# Mutating a minibinder against Protein NEN4-like

The starting design was a 91-residue helical minibinder modelled against Protein NEN4-like from Pentapetalae, whose sequence here may represent a single domain.

Target: METSTSGREGKAEIVFFDMETTVPNRGWKRFWVLEFGAIVVCPQKLVEIDSYSTLVRPKDLSVVSLKSGRCDGITRKVVANAPDFEDVADKIFSILNGRVWAGHNIRRFDCIRIKEAFAEIGKPAPQPAGMIDSLGVLTDKFGRRAGNMKMETLAAYFGLGQQKHRSLDDVRMNLEVLKHCATVLFLESSLPSALHGKWQLGSSTVMTRSRTNGKT

Starting design: MKKYGITPEQYKEVKKILKKVVELIINEKILRLLLEIVEDKLKKNGFSKKDFKGIEKILDEVLKEKKVDNDFEDIDFDDDEMEFLSWLFDQ

Predicted structure:
Amino acid sequence: METSTSGREGKAEIVFFDMETTVPNRGWKRFWVLEFGAIVVCPQKLVEIDSYSTLVRPKDLSVVSLKSGRCDGITRKVVANAPDFEDVADKIFSILNGRVWAGHNIRRFDCIRIKEAFAEIGKPAPQPAGMIDSLGVLTDKFGRRAGNMKMETLAAYFGLGQQKHRSLDDVRMNLEVLKHCATVLFLESSLPSALHGKWQLGSSTVMTRSRTNGKT
Amino acid sequence: MKKYGITPEQYKEVKKILKKVVELIINEKILRLLLEIVEDKLKKNGFSKKDFKGIEKILDEVLKEKKVDNDFEDIDFDDDEMEFLSWLFDQ
Repeated sequence: METSTSGREGKAEIVFFDMETTVPNRGWKRFWVLEFGAIVVCPQKLVEIDSYSTLVRPKDLSVVSLKSGRCDGITRKVVANAPDFEDVADKIFSILNGRVWAGHNIRRFDCIRIKEAFAEIGKPAPQPAGMIDSLGVLTDKFGRRAGNMKMETLAAYFGLGQQKHRSLDDVRMNLEVLKHCATVLFLESSLPSALHGKWQLGSSTVMTRSRTNGKT
Repeated sequence: MKKYGITPEQYKEVKKILKKVVELIINEKILRLLLEIVEDKLKKNGFSKKDFKGIEKILDEVLKEKKVDNDFEDIDFDDDEMEFLSWLFDQ
């Protein structure tokens, strides 16, 4: 009786995801996925309801640095024992397909990496129901108030601590950065109306214009 | 609230706004930081320090009520507020 699983509300769940990759060099021209991390977020309450992360072993381990100079700590030894992309592709497909995709700079980076990875194994890529790129949203609505649009800088600006540069930790931080931005914007739009009963900018403009124009 | 030049109607509206914010952001220290960021922006638009002291006092009341009333009613964002949050996330 209470077993209905129909999508009566019609709102797709949101998946925040992030990937750590290799960096292209003269010998190859693409990024290879080394880690995938995602959280599923309830669109009504903006809380995490599921999570998934995995390391990914590239087919050619020589593309991965032997040295521990990476911020994420992902070395050749660490990924050598990880599943390859084909081993995890069905799980990644199931978490991404049909959900709203969210992340930082995903339009220009992560979405492309997902398409490349599925094409390499000859499988159709998952399809988003919509997209939230926090880089674009924050650039448009928040600007450079925090200094720049890097996740590390935004997290520091909001007092969220240091970015750990691991996919799952980074997506959780991304959700919190967006929540903090939304809260600031909400307060900035709501408090002037509540406290003064007027459009603060409009009242200042009207009084300035009235003083300038009212005597001619 | 008269000490800060806040009318009963203003108090009610500010308190309503702050109750919604505390449901989204649980950490009090973070809430204080976010309000400081908002204060910096709004000072440029003619908001006084007295206004923000009033807002801070109302926040103190909201946080105190939340701690005492552990089973306070679930505050759902209404359709208009969810539209704003959805619009922000759909960009």

Binder helices 1 and 2 lay along the target helix spanning Lys179 to Leu195, with helix 2 also reaching Tyr157 and Phe158. Helix 3 touched Leu191 and Leu195, while helix 4 met a patch around Val137, Leu178 and Ala182. All structures and effects on binding were computed, not measured.

## The Tyr157 edge and the acidic loop

Round 1 tested p.Ile37Lys in helix 2, with no appreciable predicted consequence for complex formation. Isoleucine had rested against the target's Tyr157 and Val184. Lysine kept Tyr157, lost Val184 and formed hydrogen bonds with Arg145 and Tyr157 involving backbone atoms, apparently an even trade. It was not retained.

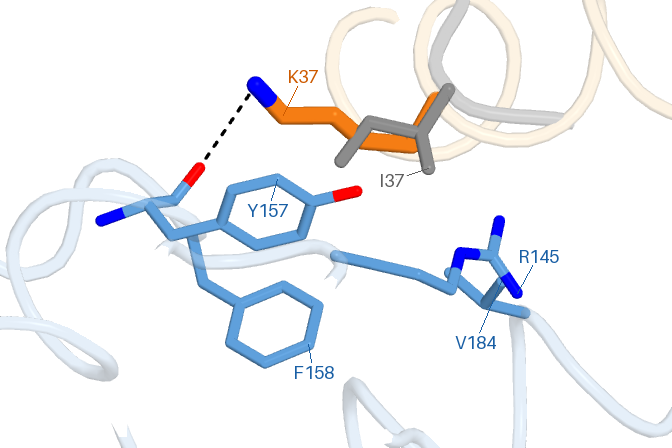
The p.Ile37Lys site near target Arg145, Tyr157, Phe158 and Val184, with the old side chain gray, the new one orange and target residues blue. These views use one predicted model apiece and draw its polar contacts as dashes; the text goes by what most predictions agree on, which may be fewer bonds.

In round 2, p.Asp80Pro was predicted to bind better than the best design so far and was carried forward. Neither residue at this loop position touched the target consistently, so contacts did not explain the gain. Proline may have stiffened the loop or eased its crowding of negative charge.

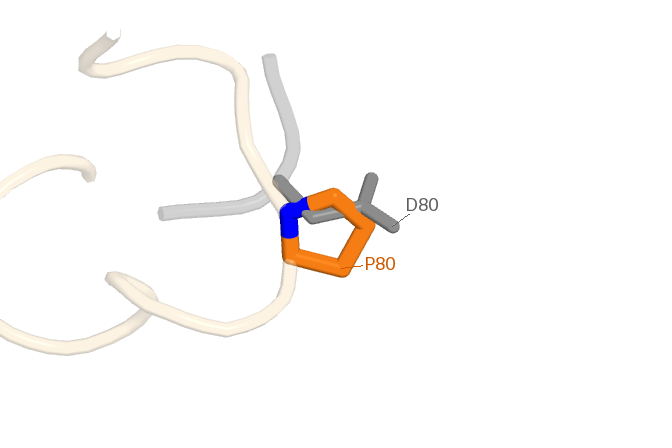
The p.Asp80Pro site, with no target residue near enough to draw.

## Around Phe158, Phe186 and Leu187

Round 3, p.Ile17Ser in helix 1, counted as a loss for predicted binding and was discarded. Isoleucine had fitted against the target's Phe186, Ser190 and Leu191. Serine kept Phe186 and hydrogen-bonded to Ser190 but no longer reached Leu191, suggesting that the bond could not replace nonpolar bulk.

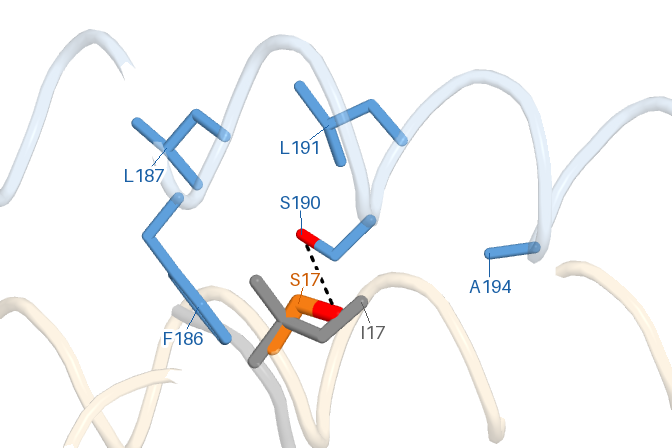
The p.Ile17Ser site beside target Phe186, Ser190 and Leu191.

The computed verdict on p.Leu33Arg, in round 4, was inconsequential, and leucine stayed. This helix 2 residue had only grazed the target's Phe158 and Gly159. Arginine hydrogen-bonded to the Tyr157 backbone without evident benefit.

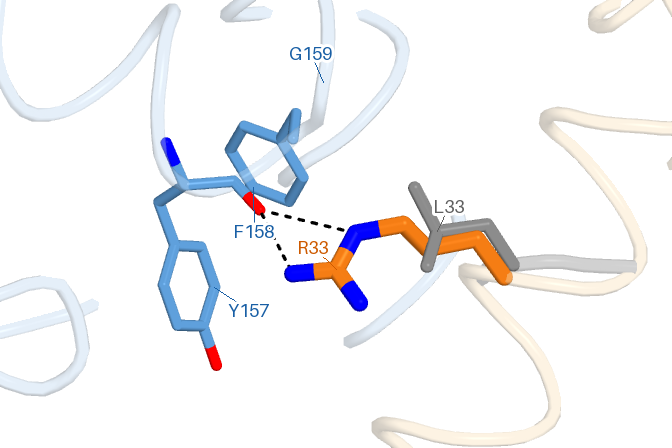
The p.Leu33Arg site near target Tyr157, Phe158 and Gly159.

Round 5 introduced p.Leu18Phe in helix 1, which made little difference to predicted complex formation and was not kept. Phenylalanine turned a marginal contact with the target's Leu187 into fuller packing, and the binder shifted its pose.

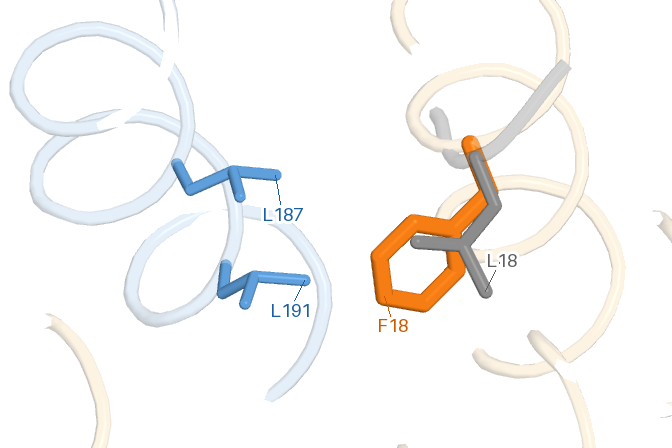
The p.Leu18Phe site near target Leu187 and Leu191.

According to the prediction, the round 6 variant, p.Val21Gly, bound far worse than the best design so far and was rejected. Valine had nestled among the target's Thr183, Phe186 and Leu187, whereas glycine scarcely reached Phe186. Binder Leu24 also lost Lys179, although Leu35 gained Leu187. Glycine probably left a cavity and may have loosened helix 1.

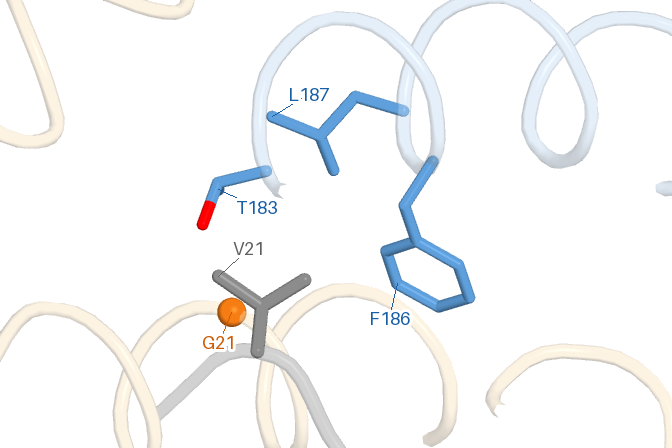
The p.Val21Gly site facing target Thr183, Phe186 and Leu187.

Round 7, p.Met82Ala, was neutral for predicted binding and was not adopted. The loop methionine had leaned on the target's Phe186, while alanine made no lasting contact, so that interaction appeared dispensable.

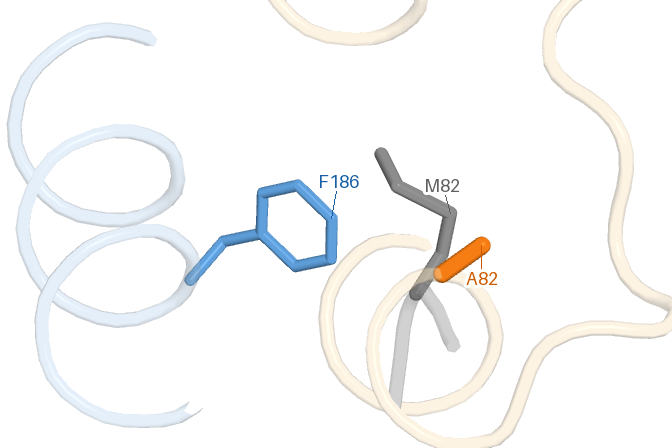
The p.Met82Ala site beside target Phe186.

## His180 and the neighbouring surfaces

In round 8, p.Ile30Ser in helix 2 was computed to be beneficial and joined Pro80 in the best design so far. Isoleucine had simply lain against the target's His180; serine stayed in contact and added a hydrogen bond, plausibly a better match for the polar imidazole ring. Binder Leu33, Phe47 and Asp51 also gained contacts with Phe158, Trp199 and Lys198, respectively, which may have contributed.

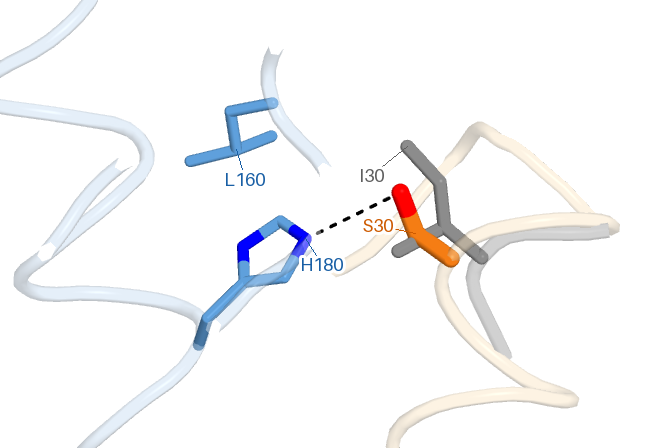
The p.Ile30Ser site near target Leu160 and His180.

The predicted consequence of p.Leu18Arg, in round 9, was a large loss, and it was discarded. Leucine had only brushed the target's Leu187, and with arginine the binder could not be placed reliably. Since phenylalanine had been tolerated, a charge in nonpolar surroundings was a likelier cause than size, perhaps through disturbance of the binder's own fold.

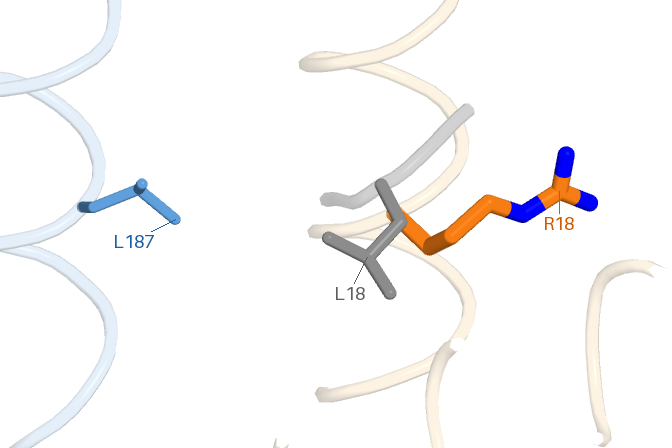
The p.Leu18Arg site near target Leu187.

In round 10, p.Leu88Ile in helix 4 was predicted to bind much like the best design so far and was not kept. The side chain moved from the target's Leu178 to Ala182. Binder Phe47 exchanged Trp199 for His196, and Asp51 lost its salt bridge to Lys198, at no apparent net cost.

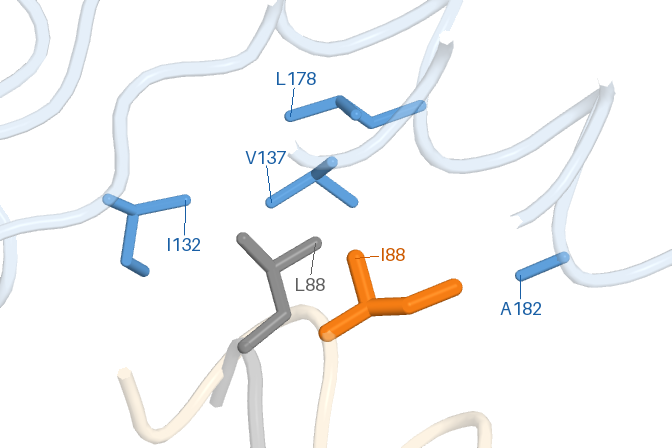
The p.Leu88Ile site among target Ile132, Val137, Leu178 and Ala182.

Round 11 revisited p.Leu33Arg, now alongside Ser30; it was neutral for predicted binding and was set aside. Arginine preserved leucine's contact with the target's Phe158, presumably through its aliphatic stem, and again bonded to the Tyr157 backbone.

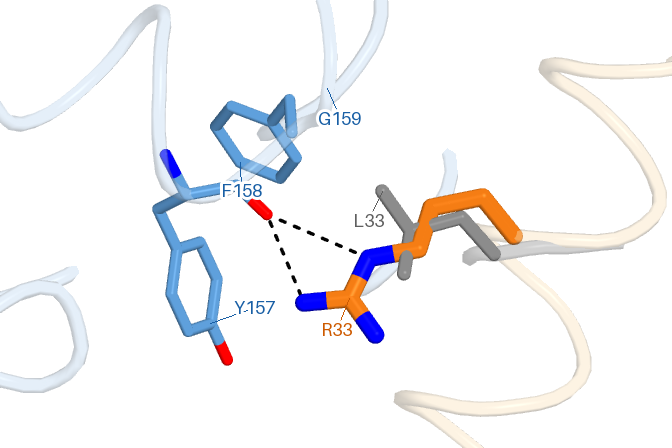
The p.Leu33Arg site in the Ser30 background, near target Tyr157, Phe158 and Gly159.

## The acidic loop, helix 2 and helix 4

Round 12 examined p.Asp76Leu, which was computed to be inconsequential and was not retained. Neither loop residue engaged the target steadily. Nearby, binder Phe77 gained contact with Lys45, and Phe84 moved from Lys141 to Phe186.

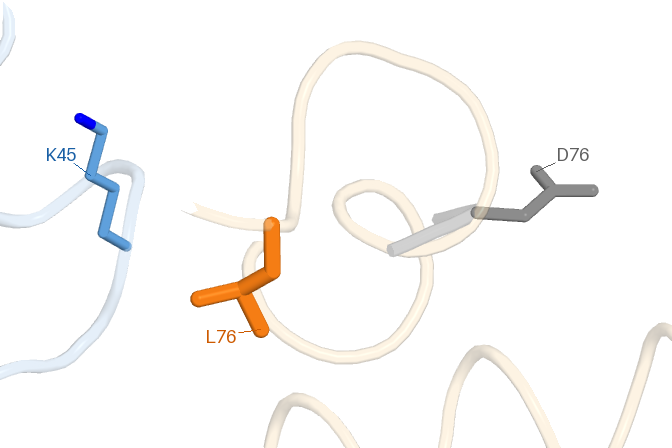
The p.Asp76Leu site near target Lys45, with the old binder superimposed on the new pose.

In round 13, p.Glu81Leu left predicted complex formation essentially unchanged and was passed over. The loop glutamate had skimmed the target's Ser189, whereas leucine settled against Phe186. The pose shifted, and binder Phe84 also gained Phe186, but lost contacts with Lys198, Lys141 and Ile14 may have offset this.

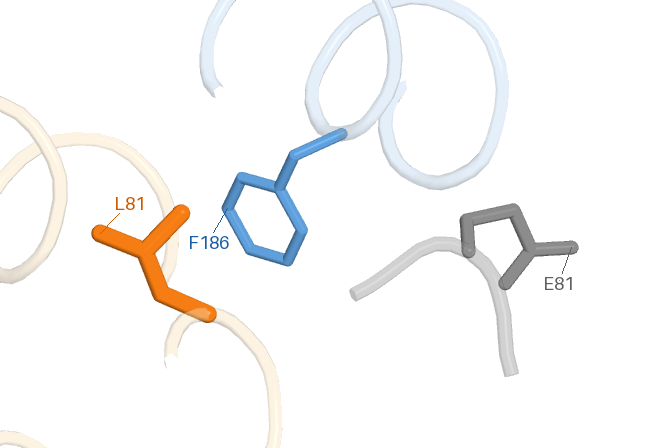
The p.Glu81Leu site beside target Phe186, with the old binder overlaid on the new pose.

The round 14 variant, p.Leu34His in helix 2, was predicted to bind worse than the best design so far and was rejected. Leucine had spanned the target's Phe158, His180, Thr183 and Val184. Histidine lost Phe158 and hydrogen-bonded to His180, while binder Ser30 lost its own bond and contact there, and Asp51 no longer packed against Lys198. The polar ring seemingly suited this largely nonpolar pocket poorly and competed with Ser30.

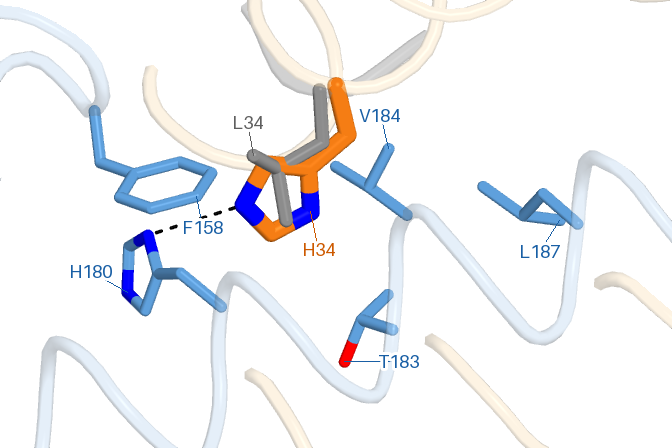
The p.Leu34His site among target Phe158, His180, Thr183 and Val184.

Round 15, p.Leu85Pro in helix 4, rated as neutral for predicted binding and was not adopted. Proline touched the target's Phe186 instead of Ala182, and binder Phe84 also gained Phe186. Binder Phe47 and Asp51 left Trp199 and Lys198 for His196. Proline often disrupts helices, but was perhaps tolerated because it sat near this one's start.

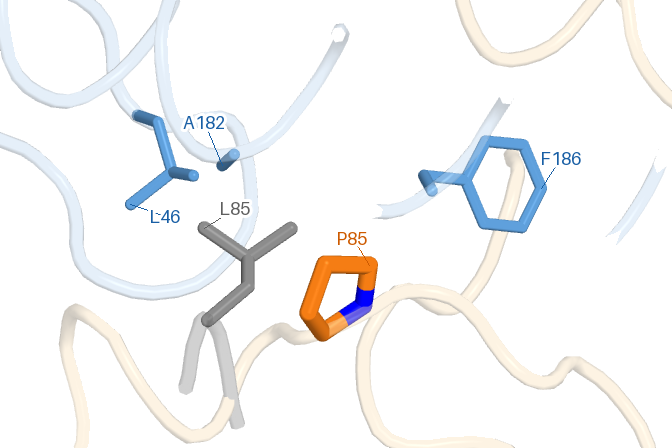
The p.Leu85Pro site near target Leu46, Ala182 and Phe186.

For p.Leu85Phe, in round 16, the computed effect was negligible, and leucine remained. Phenylalanine kept the target's Ala182 and added Phe186, while binder Gln91 gained Ile132 and Phe84 lost Lys141. The position appeared to accept very different shapes.

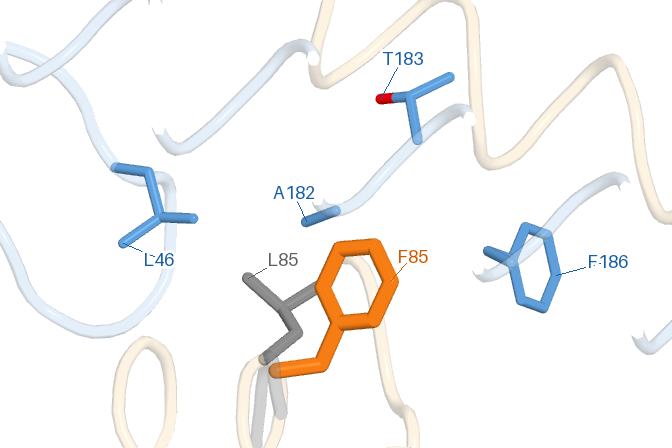
The p.Leu85Phe site near target Ala182, Thr183 and Phe186.

## The resulting complex

The best design overall carried p.Asp80Pro and p.Ile30Ser. It was predicted to bind far better than the starting design, with a confidently modelled interface.

Final design: MKKYGITPEQYKEVKKILKKVVELIINEKSLRLLLEIVEDKLKKNGFSKKDFKGIEKILDEVLKEKKVDNDFEDIDFDDPEMEFLSWLFDQ

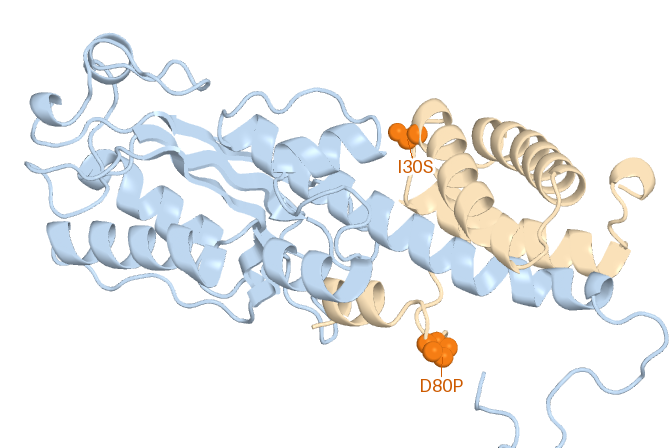
The whole final complex, with the target pale blue, the binder pale orange and the side chains differing from the start as orange spheres.

## What the target favored

The predictions favored nonpolar side chains along the target helix from Thr183 to Leu191: binder Ile17 against Phe186 and Leu191, Val21 against Thr183, Phe186 and Leu187, and Leu34 between Phe158 and Val184. Position 18 accepted leucine or phenylalanine despite leucine's slight target contact. At position 30, a small hydrogen-bonding serine was preferred beside His180, and proline was preferred to aspartate at position 80, away from the target. Binder Val14, Ile25, Val38, Ile55 and Phe89 also made nonpolar contacts but were never varied.

The changes to avoid, according to the predictions, were glycine at position 21, arginine at 18, serine at 17 and histidine at 34. Extra hydrogen bonds to Tyr157 and extra packing on Phe186 brought no clear gain. A new hydrogen bond accompanied a predicted improvement only at position 30, where the existing contact survived.